# Fitting a minibinder to a lysine-rich site on a cytochrome c domain

A surface crowded with lysine and arginine poses an awkward chemical problem. Its long, flexible side chains are comfortable in water, so a binder must repay the cost of ordering and partly burying them. The site considered here, on a cytochrome c domain-containing protein from a Nitrospirota bacterium, is such a surface, made mostly of loops with a few nonpolar residues among the charges.

Target sequence: MKKLMFGLVLMLCFSFTASADDVKNGEAIFHKKCKACHRLTDGTKVGPGLLGVTKRRSMEWLHRWLQNPKGMIKSGDPIAVALKKKYKKTMRKLKEMQTEQNRKDIIAFLKQNDSAL

Starting binder, 65 residues: EPLFNVSEKEKKEARKILAILDGMVSIVHKKYSQVDEDSEEANLYEAMMEILTGKEDIVKFLISQ

All structures and binding changes described here are computational predictions, not experimental observations.

The binder presents two helices and their connecting loop. The first helix lies against target V46, K89 and R92, the loop meets target K33 and the stretch from R92 to E96, and the second helix runs past target A36, C37, R39, K45 and V46. Each trial makes replacements in the baseline, meaning the best design so far, and is compared with it.

## Trial 1: H29V

H29V is predicted to be severely damaging. In the baseline, binder H29 on the first helix rests against target V46 and K89, while the variant has no reliably modelled binding arrangement. Valine is shorter, branches close to the backbone and is less suited to helices, so it may fail to fill the ring's place.

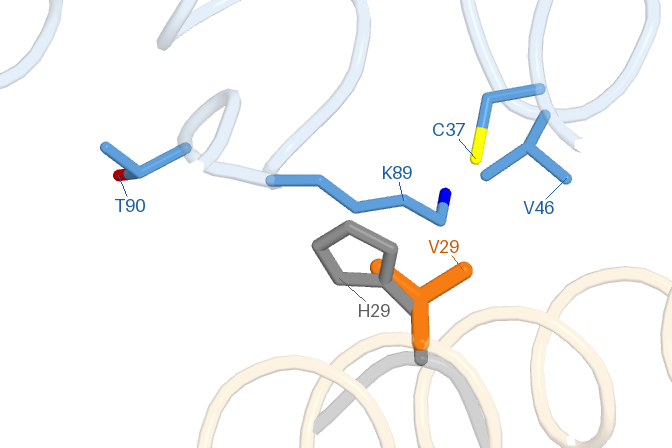
H29V laid onto the earlier design's pose near target V46 and K89, with the old side chain gray, the new one orange and target residues blue. These views use one predicted model apiece and draw its polar contacts as dashes; the text follows the consensus of the predictions, so the two can differ.

## Trial 2: V25N

With V25N, predicted affinity falls steeply. Binder V25, a helical turn before H29, makes a nonpolar contact with target V46, and with asparagine the model cannot settle on a complex. An amide there would probably shed water without finding a hydrogen-bond partner in return.

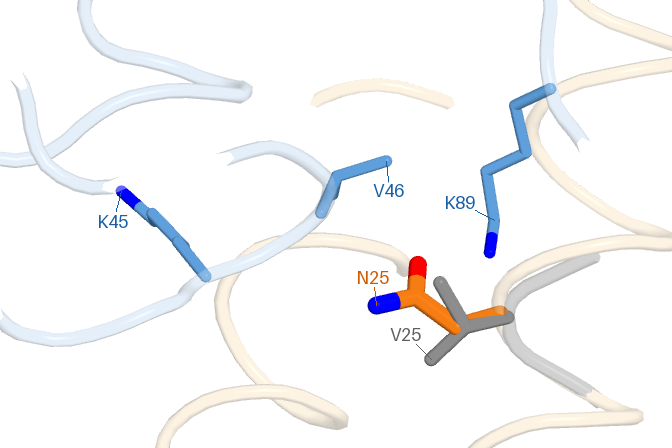
V25N superposed on the earlier pose, beside target K45, V46 and K89.

## Trial 3: E37R and D57N

Together, E37R and D57N come out far behind in the prediction. Binder E37, in the loop, forms a salt bridge with target K33 and leans on L94 and K95. Binder D57, on the second helix, pairs with target R39. No dependable placement emerges for the variant. Reversing one charge and removing another plausibly weakens attraction to this basic surface, but their effects cannot be separated.

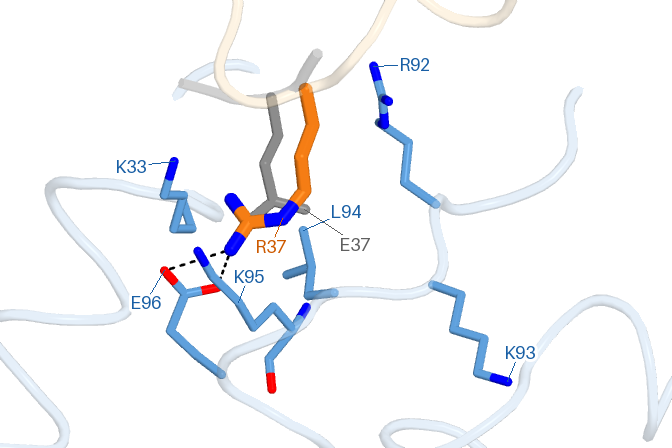
E37R with target K33, L94, K95 and E96.

## Trial 4: H29V and E37L

Combining H29V with E37L is predicted to be very damaging. Leucine cannot keep the salt bridge from binder position 37 to target K33, and the docking is again uncertain. Since H29V alone already causes a large loss, this says little about the leucine.

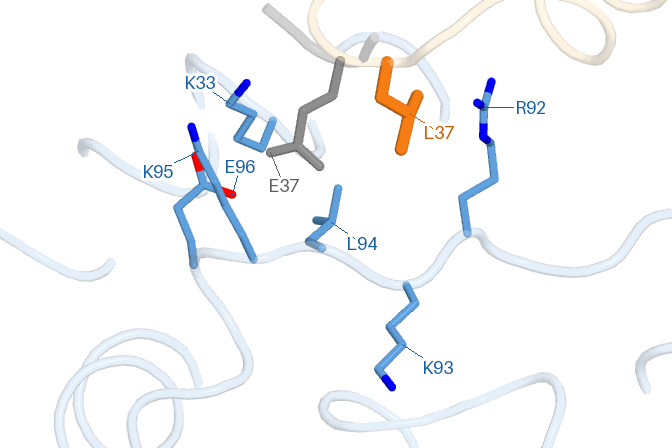
E37L near target K33, L94 and K95.

## Trial 5: S33Q

S33Q is predicted to be advantageous. Binder S33, at the end of the first helix, only grazes target R92. Glutamine lies along that arginine and hydrogen-bonds to the backbone of target T90, so extra reach with a polar tip is the likely benefit. Elsewhere, binder E50 gains a salt bridge with target K35. This design becomes the baseline.

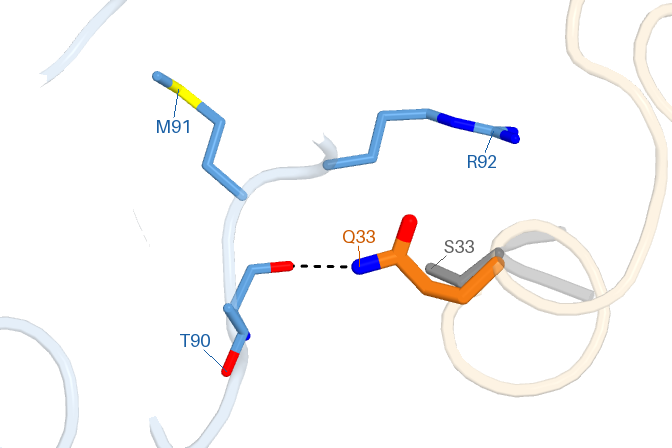
S33Q alongside target T90, M91 and R92.

## Trial 6: H29F and E37Q

Predicted affinity rises with H29F and E37Q. Binder F29 keeps the histidine's contacts with target V46 and K89, using a more hydrophobic ring. Binder Q37 gives up the salt bridge to target K33 and the contact with L94, but retains a main-chain hydrogen bond to K33 and a bond to the K95 backbone.

Where the glutamate sat uncomfortably near the like charge of target E96, the neutral amide now hydrogen-bonds to it. Either replacement could account for the gain, and both enter the baseline.

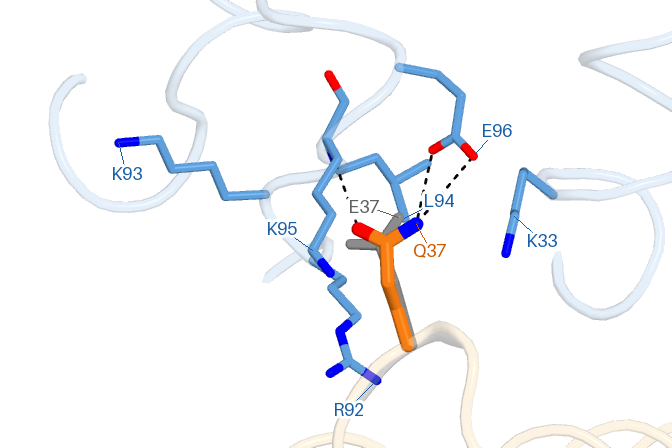
E37Q among target K33, K95 and E96.

## Trial 7: Q37S

Q37S comes out a long way behind in the prediction. Serine keeps the main-chain bond to target K33 and touches R92, but loses the glutamine's hold on target K95 and E96, presumably for lack of length. Binder D38 also loses its salt bridge to target K33. New contacts from binder E46 to target K33 and binder E50 to target K35 do not compensate.

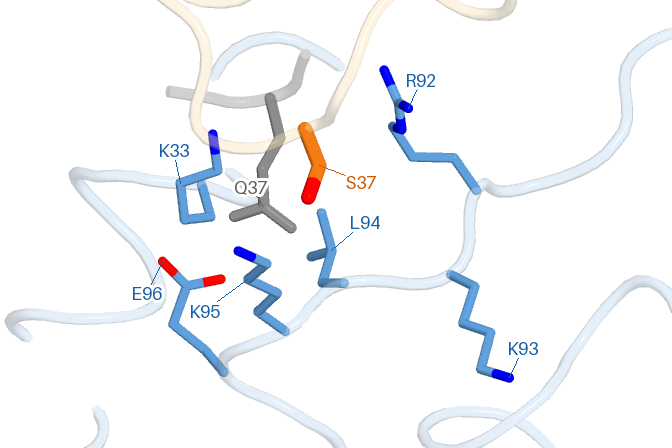
Q37S with target K33, R92, K95 and E96.

## Trial 8: Y32Q and D38V

With Y32Q and D38V, predicted affinity falls sharply, and no convincing complex is modelled. In the baseline, binder Y32 lies against target R92 and bonds to it through its own backbone, while binder D38 forms salt bridges with target K33 and K95. Losing the ring, the charge or both could be responsible.

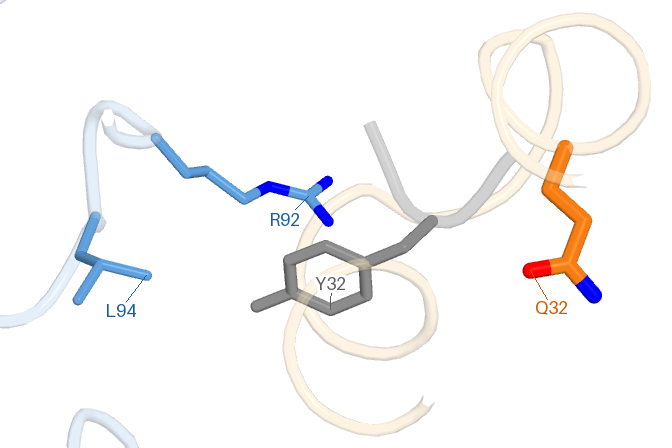
Y32Q overlaid on the earlier pose, next to target R92 and L94.

## Trial 9: Q37D

Q37D is predicted to be strongly damaging. Aspartate restores the salt bridge to target K33 and the contact with L94, but exchanges the hydrogen bond to target E96 for a close approach of like charges. Binder D36 also loses a salt bridge with target K95. Taken with the serine result, this suggests that position 37 needs glutamine's length, and perhaps its neutrality too.

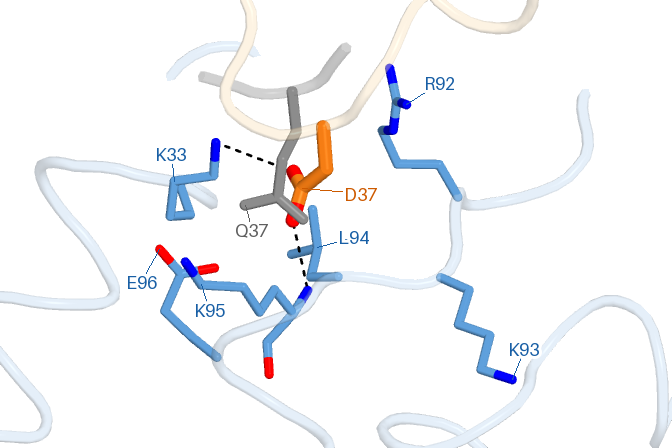
Q37D near target K33, L94, K95 and E96.

## Trial 10: E40K and M49L

The pair E40K and M49L is predicted to be tolerated, with essentially no change. Binder position 40 makes no lasting target contact with either charge. Binder M49, on the second helix, touches target C37 and V46, and leucine keeps only the V46 contact. The baseline stands.

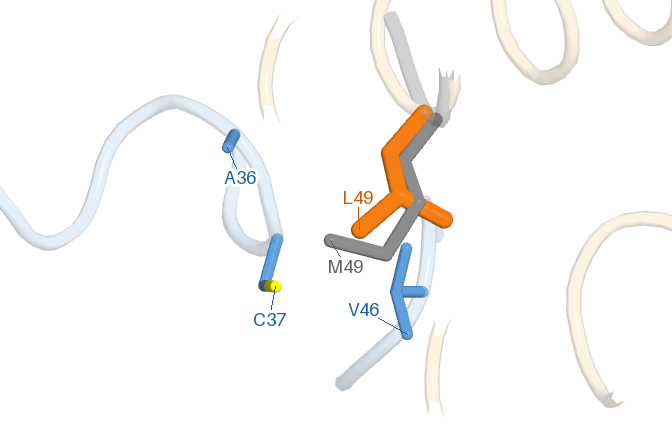
M49L facing target A36, C37 and V46.

## Trial 11: M49L

M49L alone leaves predicted affinity about level. Here leucine merely brushes target A36, C37 and V46, so methionine's closer fit appears dispensable, at least when another nonpolar residue takes its place. The similar result also suggests that E40K has little effect. The baseline keeps M49.

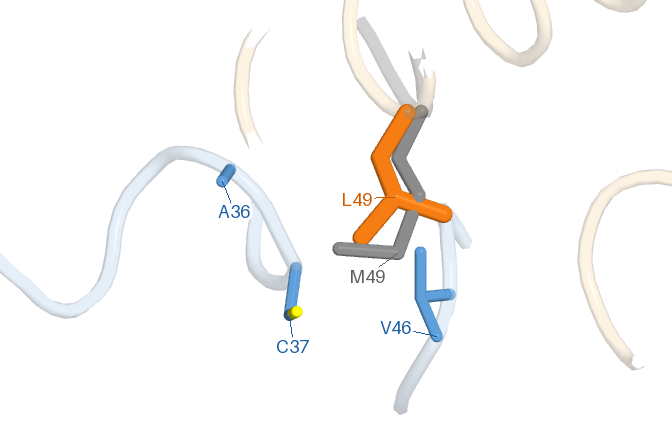
The single replacement M49L beside target A36, C37 and V46.

## Trial 12: E46K

E46K comes out even in the prediction. Binder E46, on the second helix, rests on target A36. Lysine preserves that contact and adds a hydrogen bond to the target K32 backbone, but brings its positive charge near target K33. These effects may cancel, and the replacement is not kept.

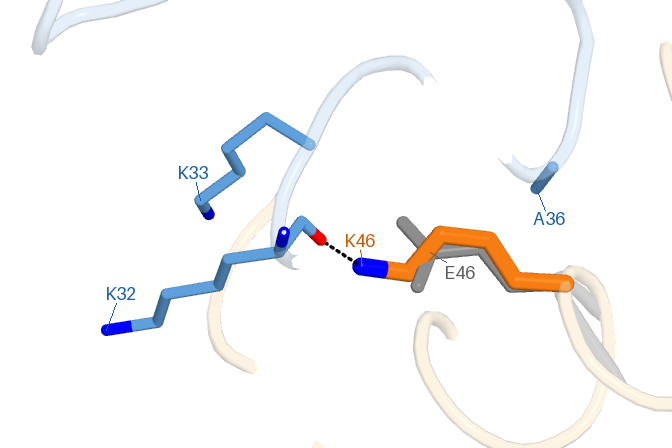
E46K with target K32, K33 and A36.

## Trial 13: F29E

Predicted affinity falls drastically with F29E. The ring's contacts with target V46 and K89 give way to a complex too uncertain to interpret. Although an acid might seem a natural partner for K89, it would also sit against nonpolar V46. Histidine and phenylalanine both serve here while valine and glutamate do not, which points to a preference for a ring.

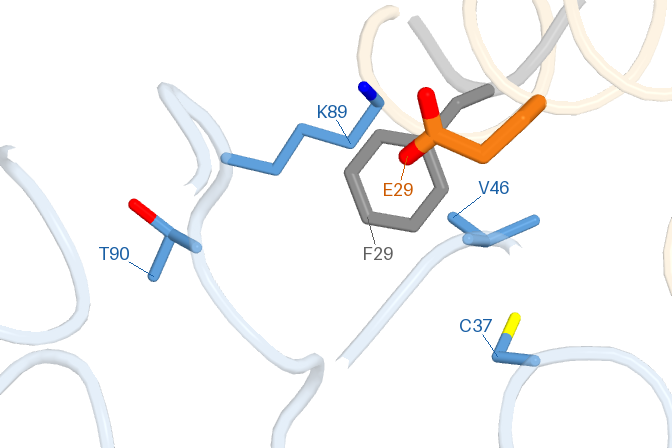
F29E near target C37, V46, K89 and T90.

## Trial 14: V35I and K60E

V35I with K60E comes out far behind in the prediction, and the binder's position is left unresolved. In the baseline, the backbone of binder V35 in the loop hydrogen-bonds to target R92, and binder K60 makes only glancing contact with target T44. Isoleucine could make the same backbone bond, so these contacts do not explain the loss or show which replacement causes it.

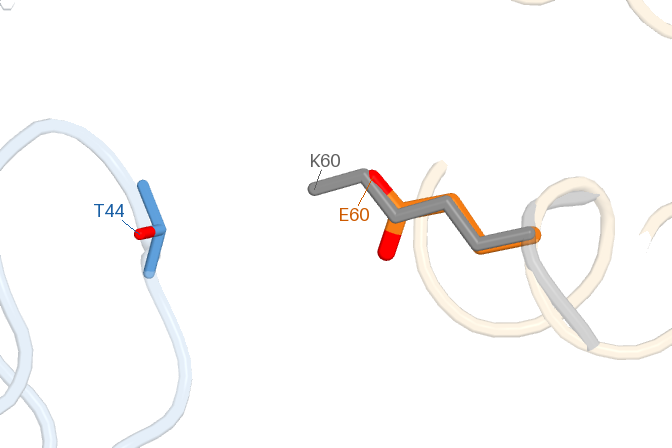
K60E placed on the earlier pose, beside target T44.

## Trial 15: Y32R

Y32R is predicted to be highly damaging, leaving no trustworthy model of the complex. It removes the binder ring that lies against target R92 and puts a positive charge beside that arginine. Repulsion may contribute, but loss of the aromatic surface is the feature shared with the earlier variant containing Y32Q.

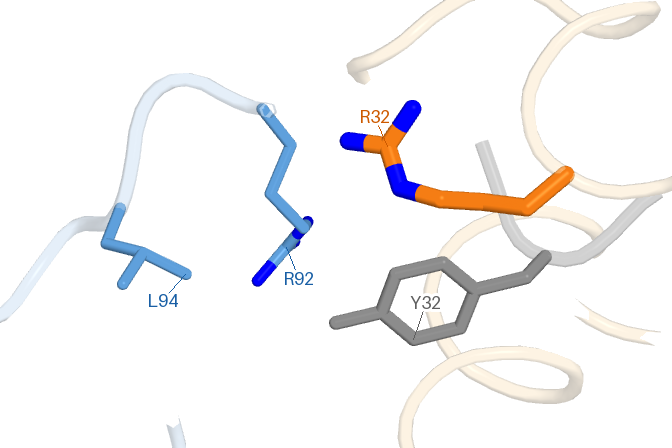
Y32R next to target R92 and L94.

## Trial 16: E56M

E56M comes out ahead in the prediction. Neither glutamate nor methionine at this position on the binder's second helix keeps a persistent contact with the target, so the interface offers no direct explanation. An effect on the binder's own packing or charge balance is conceivable. M56 joins the baseline.

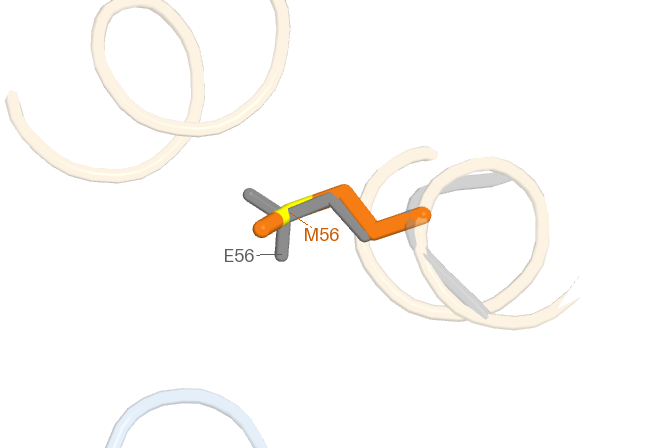
E56M, with no target residue close enough to be drawn.

## Trial 17: E46Y

With E46Y, predicted affinity falls. Tyrosine keeps the contact with target A36, adds contacts with K32 and K33, and hydrogen-bonds to the target backbone along H31 to A36. However, binder V25 and M49 both lose touch with target V46, and binder E50 loses its salt bridge to target K45. The rigid ring seems to gain local contacts by shifting the binder away from more valuable ones.

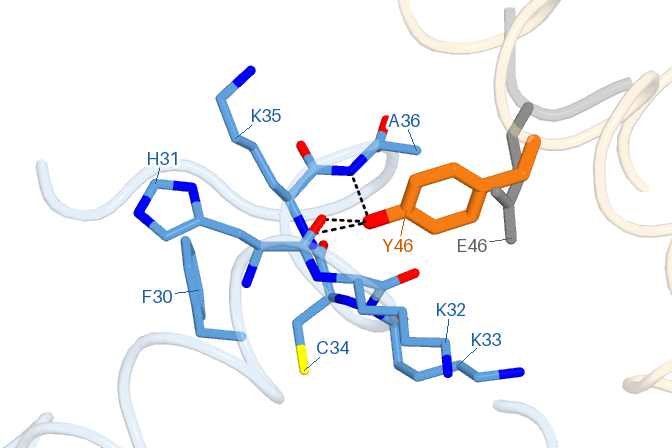
E46Y along the target stretch from F30 to A36.

## Trial 18: E46D

E46D is predicted to be severely damaging. Aspartate preserves both the charge at binder position 46 and its contact with target A36, so the contacts leave the loss unexplained. Its poorer helix propensity is one possibility, since glutamate and lysine both suit helices well.

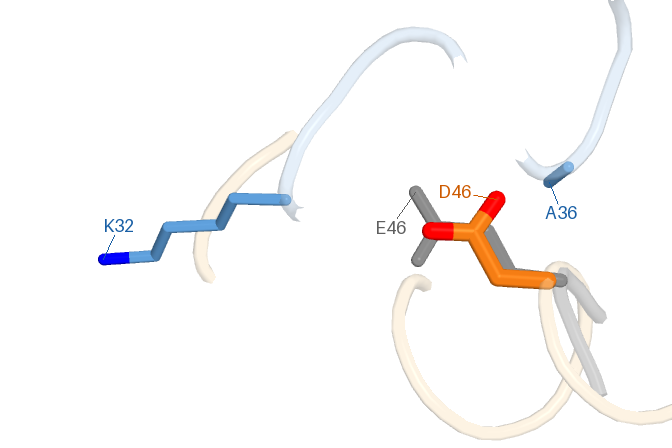
E46D near target K32 and A36.

## Trial 19: S26R and E46F

S26R and E46F together come out far behind in the prediction. Binder S26, on the first helix, hydrogen-bonds to target K89, whereas arginine scarcely reaches it. Binder F46 spreads from target A36 onto K32, K33 and C34, and binder E50 gains a contact with target K35.

As with tyrosine, binder V25 and M49 come away from target V46. That recurrence makes a ring at position 46 suspect, although S26R may share responsibility.

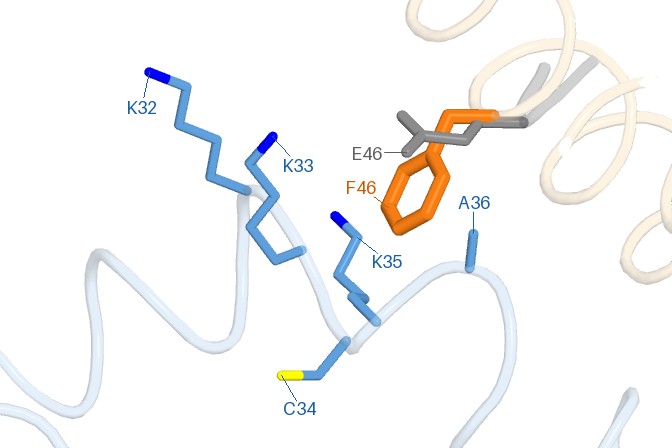
E46F against target K32, K33, C34 and A36.

## The resulting design

The best design overall is the baseline from trial 16, carrying H29F, S33Q, E37Q and E56M. It comes out far ahead of the starting binder in the prediction, and its interface is modelled with confidence.

Final binder: EPLFNVSEKEKKEARKILAILDGMVSIVFKKYQQVDQDSEEANLYEAMMEILTGKMDIVKFLISQ

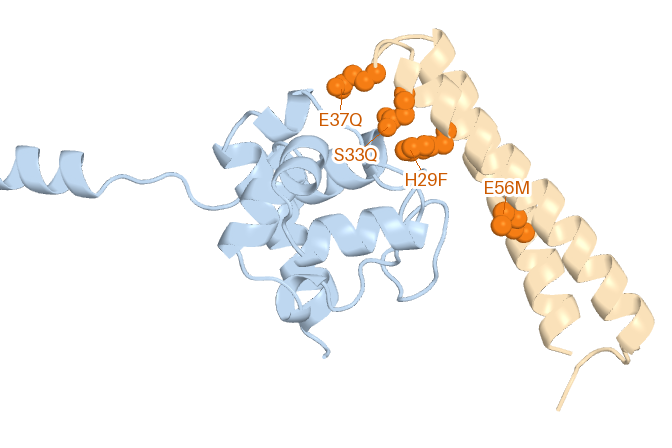
The whole final complex, with the target pale blue, the binder pale orange and side chains that differ from the start as orange spheres.

## What this target wants from a binder

The predictions favor nonpolar cover for target V46, supplied by binder V25, a ring at position 29 and methionine or leucine at 49. Around target T90 and R92, they favor the aromatic Y32 and the reach of Q33, with the backbones of binder Y32 and V35 bonding to R92. At binder position 37, the preferred residue is glutamine, long and neutral enough to engage both the target K95 backbone and E96.

The favored design also pairs binder D38 with target K33 and K95, binder E50 with target K35 and K45, binder D57 with target R39, and binder S26 with target K89, though none of these binder residues is tested alone. Methionine is favored at binder position 56 for reasons that remain unclear, and position 46 accepts glutamate or lysine.

The predictions argue against asparagine at binder position 25, valine or glutamate at 29, arginine at 32, short side chains at 37, and aspartate or a bulky ring at 46. Despite the site's positive charge, they reward acids only in suitable places, and they disfavor new contacts that come at the expense of those around target V46.